# Shaping a minibinder's interface with a hydrolase

Our starting design is a 73-residue helical minibinder that rests mainly through its third helix on haloacid dehalogenase-like hydrolase domain-containing protein 3 from Diploscapter pachys.

Target: MSKIRALSFDVKDTILQLADSPSKNSVTYANFAAKRGIQLDQKRLFPAFLKHYDRLSVERPCFGHNSCGPRSWWIQLVSHSIEDSMEGTSNSGICEEIGSDLYDFYNTKEAWQLIEPHIGEILQKLSKSGLRLGVISNFDSRLHSLLRQFDLSKHFDSIVLSGEFGRKKPAPELFKSTAEQCGLRGTSELLHIGNDLDKDYKGAISAGAQALLFDPQNKHPNIPDQEKLVKICDLERILL

Starting design: MTIEELAEEAKELAREYGITGLTEKYPLIEEFARRTYADSGDDEDTDDFLDEYMNFLFSFLISLVFSDDDDDR

Predicted starting complex, target first:
């Protein structure tokens, strides 16, 4: 096995997670709608959102990459979902304003939280040991701002996002691009850490990289413990 | 059955069928959930259950969409 010279991280549910309990996103949508005079029937949000996401994900993949872009992509998704879920007569202009408000809200530190409180310190130790650090995330360009708000972006030598790349994990091109940006001889020197079995673990291995599956709840008991990670802070012990 | 237990069932269904598959399964899941609570004899209890289940499904779906977690078609 090749010596590890760089780490890449998935972000959502590996470094950052949505801040709220499972039901609070419906309340968040309802609150932003109410601020603009729109009352939502919250139970209609799921079927409405699923319908519009199903269409948009096919028509405008990777958050509208090389087409409408992520802001317009999300506003179309959210405004149409609100329009389908509101009481009374629709007003597309107001629904778009609510969509814009929600796009901006989910680009704030308030909407997110660190998976572990000391991630910045661990990333710094890994970087100071001589490892290059990267991000590979199926996410839109707002992730740059989110990483800055959490004071994490300074640790990364490479940030590869599906919304900017035009391909998504598990496509091997993302892992190969990260290895190249980190100055590696090939993907065999890259260790990828993420929580998704197919997109992160299997995807990295299929691209010729090494992988640790972040699985704190043991959702994948068939994956050997030596190939899994329960706490991000354990990377210091494992690698340093 | 608690909303947390239904949440885990919905997560398992999404893992098995993906978001695309949930569209095909949604009317059946909704009808099944409503029939499960019909024996209470209280329409308010049935509506509360469905509201909670739908709120969970929405939060789960939002989480998947942020990860660009769709099946290629």
């Amino acid at each position: 096995m090749s010596k590890i010279r760089a780490l890449s991280f998935d972000v959502k549910d590996t470094i950052l997670q949505l801040a709220d309990s499972p039901s609070k996103n419906s309340v968040t949508y309802a609150n932003f709608a109410a601020k603009r005079g729109i009352q939502l029937d919250q139970k209609r949000l799921f079927p409405a959102f699923l319908k519009h996401y199903d269409r948009l994900s096919v028509e405008r993949p990777c958050f509208g990459h090389n087409s409408c872009g992520p802001r317009s992509w999300w506003i179309q998704l959210v405004s149409h979902s609100i329009e389908d879920s509101m009481e009374g007569t629709s007003n597309s202009g107001i629904c778009e304003e609510i969509g814009s408000d929600l796009y901006d809200f989910y680009n704030t530190k308030e909407a997110w939280q660190l998976i572990e409180p000391h991630i910045g310190e661990i990333l710094q130790k890994l970087s100071k040991s001589g490892l290059r650090l990267g991000v590979i995330s199926n996410f839109d360009s707002r992730l740059h701002s989110l990483l800055r708000q959490f004071d994490l972006s300074k640790h990364f030598d490479s940030i590869v996002l599906s919304g900017e790349f035009g391909r998504k994990k598990p496509a091997p091109e993302l892992f190969k691009s990260t290895a190249e940006q980190c100055g590696l001889r090939g993907t065999s020197e890259l260790l990828h850490i993420g929580n998704d079995l197919d997109k992160d673990y299997k995807g990295a291995i299929s691209a010729g990289a090494q992988a640790l599956l972040f699985d704190p709840q043991n959702k994948h008991p068939n994956i050997p413990d030596q190939e899994k990670l329960v706490k991000i802070c354990d990377l210091e012990r494992i690698l340093l | 059955m608690t909303i947390e237990e239904l949440a885990e069932e919905a997560k398992e269904l999404a893992r098995e069928y993906g978001i695309t598959g949930l569209t095909e399964k949604y009317p059946l899941i909704e009808e099944f959930a409503r029939r499960t609570y019909a024996d209470s004899g209280d329409d308010e209890d049935t509506d509360d259950f469905l509201d909670e289940y739908m709120n969970f499904l929405f939060s789960f779906l939002i989480s998947l969409v942020f990860s660009d977690d769709d099946d290629d078609r």

The binder's Phe58, Leu61, Ile62 and Val65 cover a hydrophobic surface around target Phe49, while binder Phe66 nestles among target Leu18, Trp74, Tyr106, Trp112 and Phe139. An acidic tail reaches target Lys168 and Lys199.

All structures and binding outcomes here are computational predictions, and none has been measured. Each variant is compared with its parent, the best design so far.

## 1. N55A/D70N

Does the N55A/D70N variant retain less predicted affinity than the parent?

Result: Yes, it is predicted to retain less. Ala55 cannot make asparagine's hydrogen bond to target Ser26, and Asn70 only grazes the target, losing a backbone hydrogen bond to its Lys168. Either loss could matter. The parent stays.

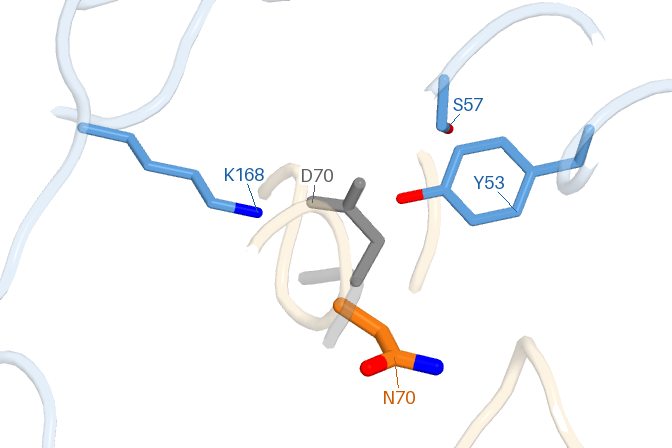
D70N, with the old side chain gray, the new one orange, and target Tyr53, Ser57 and Lys168 blue. In every panel, a dashed line is a polar contact in that particular model; a bond that most other predictions lack is treated as absent in the text.

## 2. A10Y/Y26I/D70N

How would A10Y/Y26I/D70N change the interaction with the target?

Result: It would strengthen the modelled interaction, and this variant becomes the parent. Tyr10 reaches target Phe46 as position 26 lets go, apparently replacing one aromatic partner with another. Asn70, whose amide can both donate and accept, now hydrogen-bonds to target Tyr53, Ser57 and Lys168. D70N also appeared in variant 1, so it cannot simply take the credit.

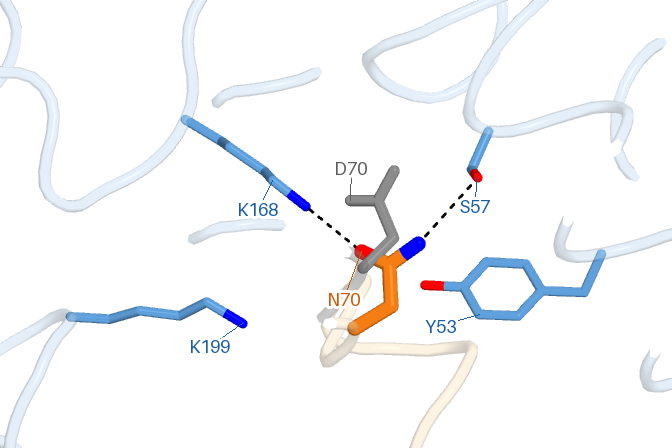
D70N beside target Tyr53, Ser57, Lys168 and Lys199.

## 3. I19Y/L57A

How's binding affected by I19Y/L57A?

Result: Very negatively, in the prediction. In the parent, Ile19 touches target Tyr53 and Leu57 touches target Phe46. One side chain grows and the other shrinks, but the variant has no reliable placement, so contacts cannot explain the drop.

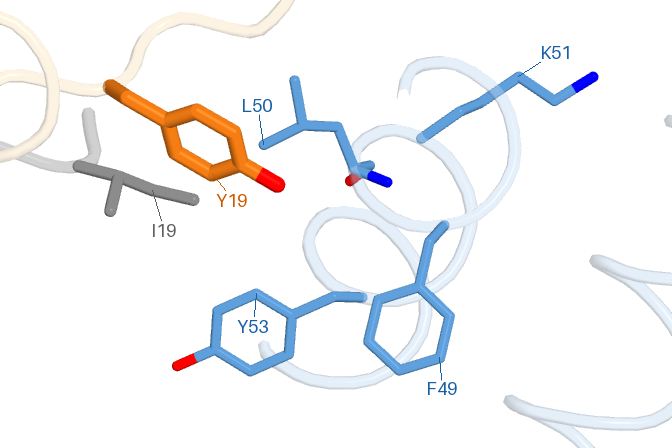
I19Y overlaid on the parent's pose, near target Phe49, Leu50, Lys51 and Tyr53.

## 4. I19Y/F56Y

Would I19Y/F56Y strengthen how the binder grips the target?

Result: No, it greatly weakens the predicted grip. The parent's Ile19 meets target Tyr53, and its Phe56 meets target Pro22 and Ser23, but where the new tyrosines sit is uncertain. I19Y again comes with a partner, so its own effect is unresolved.

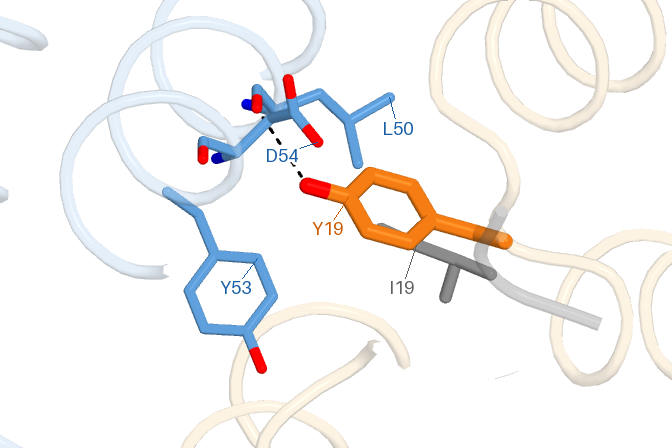
I19Y with target Leu50, Tyr53 and Asp54.

## 5. F56Y/V65A

How would F56Y/V65A change the binder's engagement with the target?

Result: It leaves computed engagement about unchanged, and the parent stays. Tyr56 keeps phenylalanine's contacts with target Pro22 and Ser23. The smaller Ala65 loses target Trp73 but still reaches Phe49, Tyr53 and Trp74, which may suffice here.

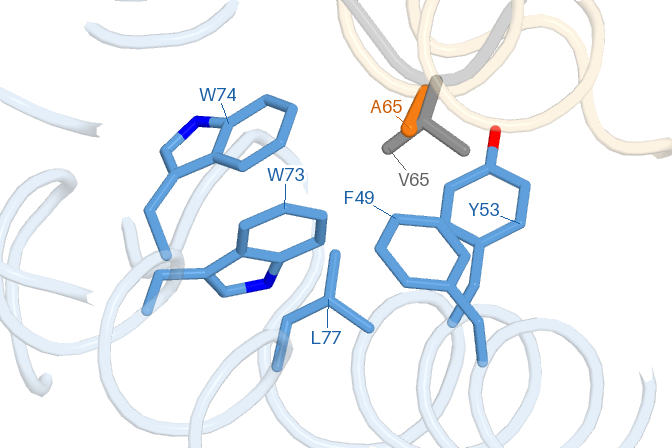
V65A among target Phe49, Tyr53, Trp73 and Trp74.

## 6. L61A/D69E/N70R

Does the L61A/D69E/N70R variant retain less predicted affinity than the parent?

Result: Yes, far less is predicted, and the binder shifts. Ala61 keeps target Phe46 but loses Phe49 and Leu50. Glu69 lacks aspartate's salt bridge to target Lys199, and Arg70 trades asparagine's hydrogen bonds for a salt bridge to target Asp54. Both thinner packing and a rearranged tail may contribute.

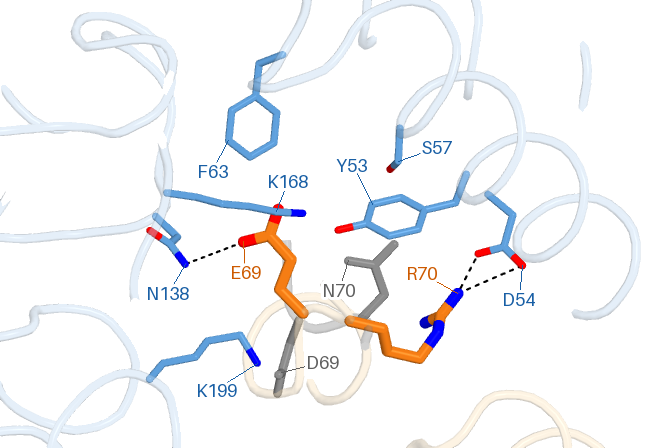
N70R and D69E near target Tyr53, Asp54, Asn138, Lys168 and Lys199.

## 7. F56Y/L57A

How would F56Y/L57A change the interaction with the target?

Result: It is expected to strengthen it, and both substitutions carry forward. Tyr56 stays against target Pro22 and Ser23, and Ala57 against target Phe46, while binder Met54 and Phe58 lose touch with that ring. These contacts do not explain the gain. Notice that each substitution earlier fared badly alongside I19Y.

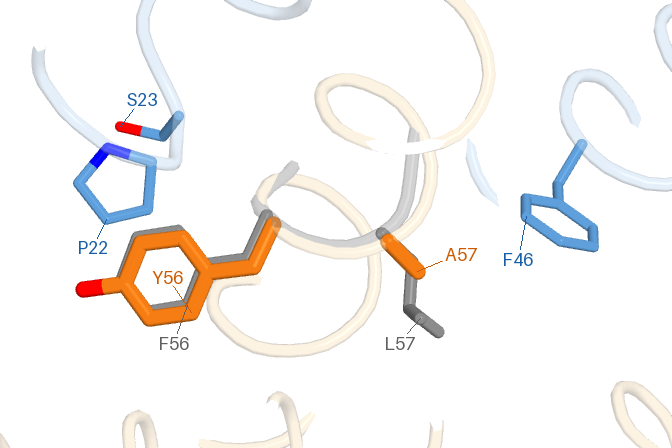
F56Y and L57A with target Pro22, Ser23 and Phe46.

## 8. E52S/M54Y/V65F

How's binding affected by E52S/M54Y/V65F?

Result: Predicted binding suffers badly, and no dependable complex emerges. The parent's Glu52 only brushes target Ser23, Met54 rests on target Lys43, and Val65 sits among target aromatics. Large rings at 54 or 65 might crowd the interface, though neither is tested alone.

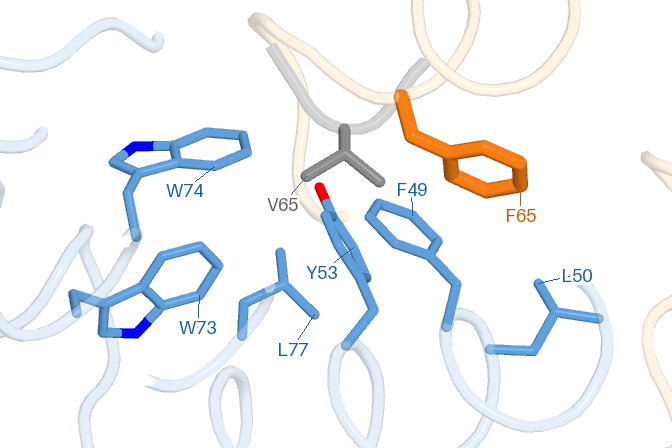
V65F among target Phe49, Tyr53, Trp73 and Trp74.

## 9. A57Y/D72Q

Would A57Y/D72Q strengthen how the binder grips the target?

Result: No, the modelled grip is much weaker, and the binder's position is uncertain. Tyrosine may be too bulky where Ala57 meets target Phe46, and neutral glutamine cannot keep Asp72's salt bridge to target Lys168.

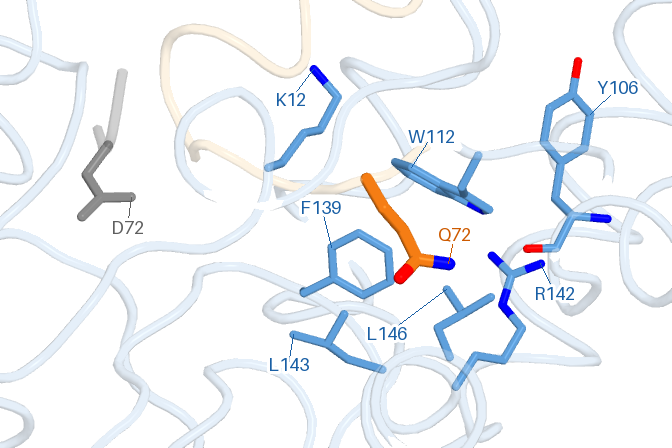
D72Q overlaid on the parent's pose, with target Lys12, Trp112, Phe139 and Arg142.

## 10. I19Y/M54A

How would I19Y/M54A change the binder's engagement with the target?

Result: It strengthens predicted engagement, giving a new parent. Tyr19 keeps isoleucine's contacts with target Leu50 and Tyr53 and adds a hydrogen bond to target Asp54. Ala54 still touches target Lys43, which binder Leu6 and Tyr10 now also reach. Unlike variants 3 and 4, this one combines Ala54, Tyr56 and Ala57, a setting that may let the binder accommodate Tyr19.

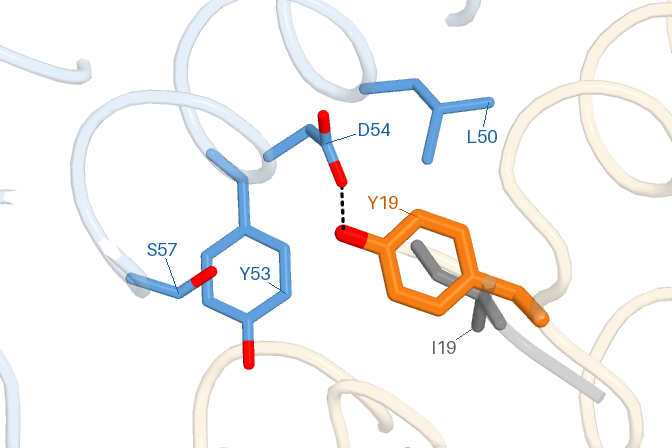
I19Y beside target Leu50, Tyr53, Asp54 and Ser57.

## 11. D47Y/F66V

Does the D47Y/F66V variant retain less predicted affinity than the parent?

Result: Yes, computed affinity falls sharply, with no trustworthy bound arrangement. Valine probably underfills the aromatic pocket that binder Phe66 occupies, and tyrosine lacks the charge for Asp47's salt bridge to target Lys43. We cannot separate these effects.

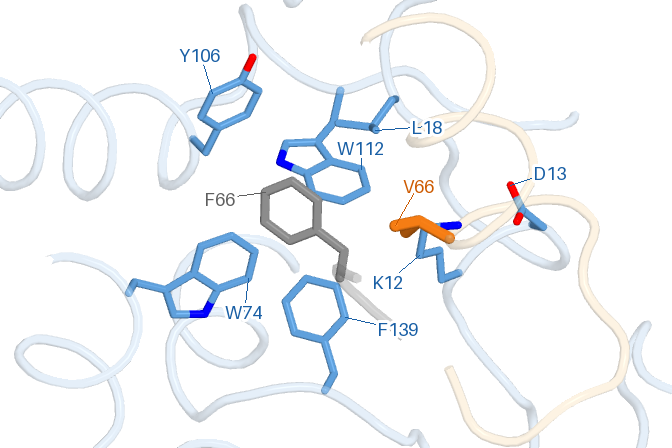
F66V overlaid on the parent's pose, among target Leu18, Trp74, Tyr106, Trp112 and Phe139.

## 12. L50F/E52R

How would L50F/E52R change the interaction with the target?

Result: It would greatly weaken the predicted interaction. In the parent, binder Leu50 lies against target Lys43, and Glu52 has no lasting target partner. Added bulk or the reversed charge could be responsible, but the variant's placement is too doubtful to tell.

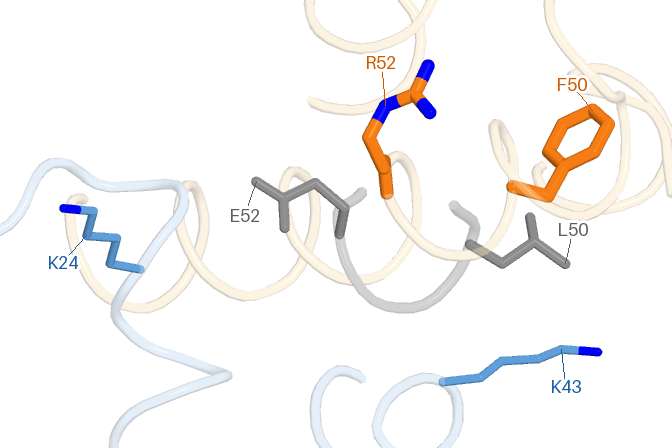
L50F and E52R with target Lys24 and Lys43.

## 13. L13Q/Y17M/L64F

How's binding affected by L13Q/Y17M/L64F?

Result: Negatively, by a wide predicted margin, and without a reliable structure. The parent's Leu13 covers target Pro47 and Leu50, Tyr17 meets target Leu50 and Asp54, and Leu64 touches target Tyr53. Polar glutamine may suit that nonpolar patch poorly, though the changes of shape at 17 and 64 could matter too.

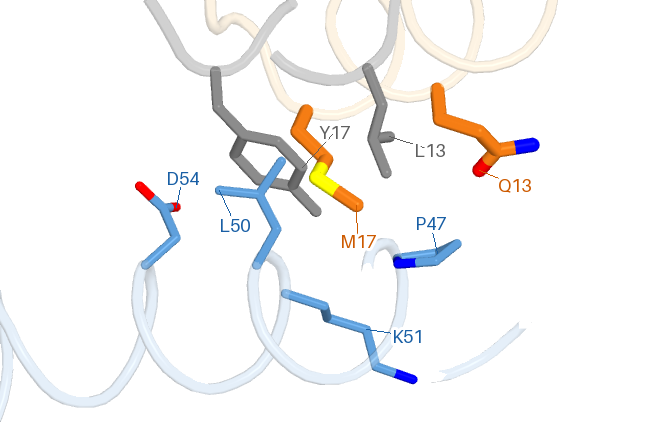
Y17M and L13Q overlaid on the parent's pose, near target Pro47, Leu50, Lys51 and Asp54.

## 14. L22A/S67F

Would L22A/S67F strengthen how the binder grips the target?

Result: No, it loosens the computed grip severely. Phe67 gains packing against target Lys12, Trp112 and Phe139, where serine made little contact. However, Ala22 loses target Phe46, binder Val65 loses target Trp73 and Trp74, and binder Tyr19 loses its hydrogen bond. The losses appear to outweigh the new packing.

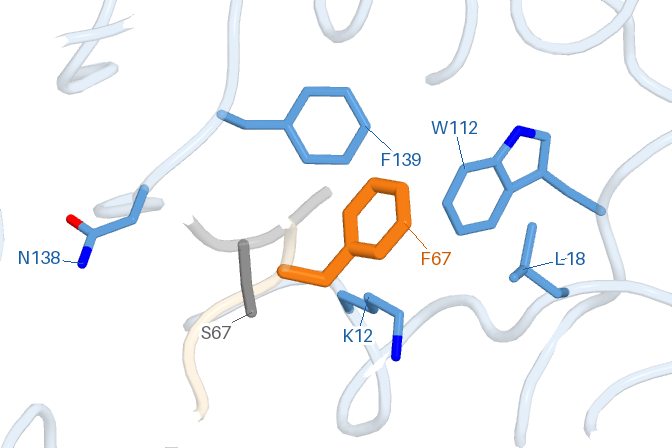
S67F beside target Lys12, Trp112, Asn138 and Phe139.

## 15. S59Q/S67H

How would S59Q/S67H change the binder's engagement with the target?

Result: It weakens modelled engagement greatly. The longer Gln59 loses serine's hydrogen bond to target Asn25. His67 rests on target Lys12, which serine only skimmed, while binder Phe66 loses target Leu18 and binder Asp68 loses target Phe63. As in variant 14, bulk at 67 may disturb nearby contacts, although it is not isolated.

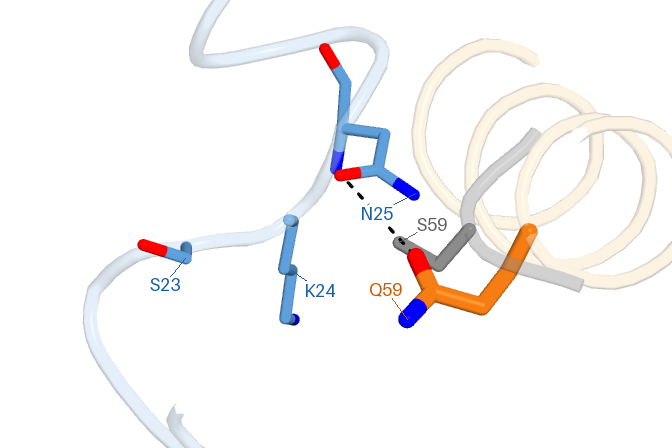
S59Q with target Ser23, Lys24 and Asn25.

## 16. G21K/I62L

Does the G21K/I62L variant retain less predicted affinity than the parent?

Result: No, it is predicted to hold more, and becomes the parent. Where glycine had no stable contact, Lys21 forms a salt bridge with target Asp196, despite the like charge of target Lys199 nearby. Leu62, branching farther from the backbone than isoleucine, exchanges target Tyr29 for Trp74. Either change could supply the gain.

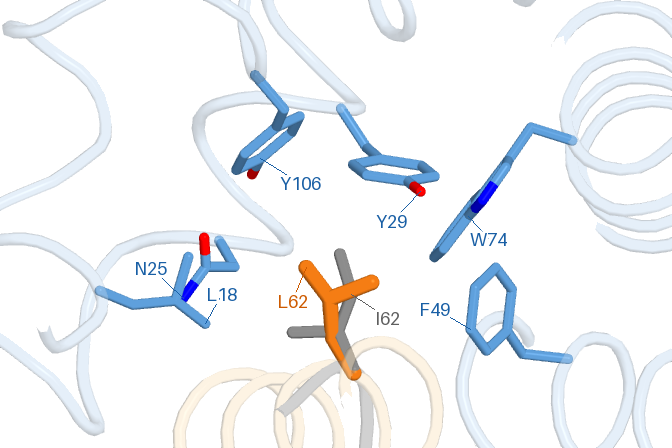
I62L among target Asn25, Tyr29, Phe49, Trp74 and Tyr106.

## 17. E9Q/L64M

How would E9Q/L64M change the interaction with the target?

Result: It likely wouldn't change it, by the prediction, so the parent stays. Position 9 has no persistent target contact either way. Met64 reaches target Tyr53, which leucine misses in this parent, but losses elsewhere, including binder Asp47's salt bridge, may offset that.

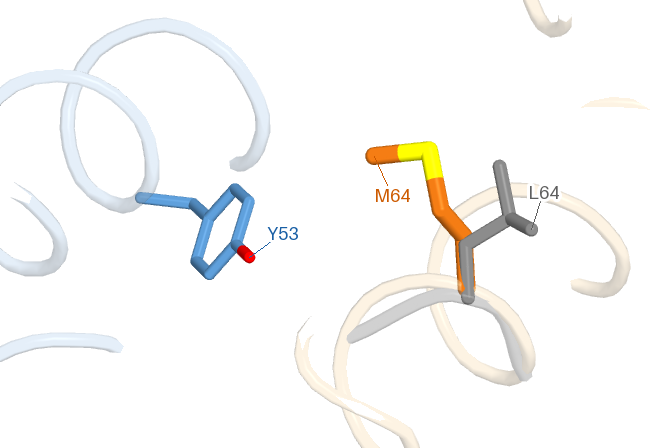
L64M beside target Tyr53.

## 18. L6F/V65A

How's binding affected by L6F/V65A?

Result: Predicted binding drops steeply. Phe6 touches target Lys43 as leucine did, Ala65 loses target Trp73, and binder Lys21 loses its salt bridge. V65A was tolerated in variant 5, so the cause may be Phe6, the combination or the changed parent.

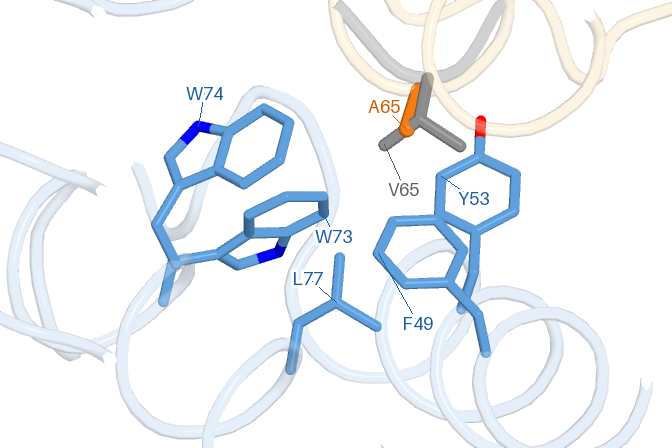
V65A with target Phe49, Tyr53, Trp73 and Trp74.

## What this target wants

The best design is variant 16, predicted to bind far better than the start, with a confidently modelled interface. It carries A10Y/I19Y/G21K/Y26I/M54A/F56Y/L57A/I62L/D70N.

Final design: MTIEELAEEYKELAREYGYTKLTEKIPLIEEFARRTYADSGDDEDTDDFLDEYANYAFSFLLSLVFSDDNDDR

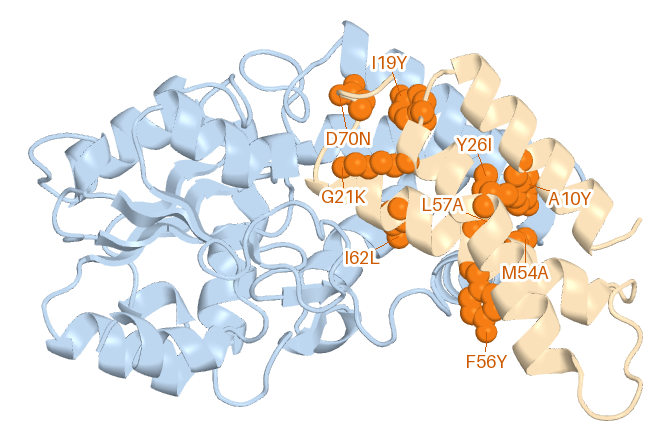
The final complex, with the target pale blue, the binder pale orange and side chains that differ from the start as orange spheres.

The predictions favor a hydrophobic face on the binder's third helix: Phe58, Leu61, Leu62 and Val65 around target Phe49, and a large aromatic at 66 in the pocket lined by target Trp74, Tyr106, Trp112 and Phe139. Alongside, they favor small side chains at 54 and 57 in company with Tyr56, and compact hydrogen-bonding ones, Asn55 and Ser59, facing target Asn25 and Ser26.

Around this core, the favored binder lays Tyr10, Leu13, Tyr17, Tyr19 and Leu22 along the target helix from Phe46 to Asp54. It also matches charges, with Asp47 facing target Lys43, Lys21 facing target Asp196, and an acidic tail facing target Lys168 and Lys199, where neutral Asn70 adds hydrogen bonds.

The predictions disfavor combinations that put large rings at binder positions 6, 50, 54, 57, 65 or 67, shrink 22, 61 or 66, or remove these polar pairings. Because every substitution came with others, these are preferences among combinations, and as I19Y shows, the same side chain can fare very differently in different company.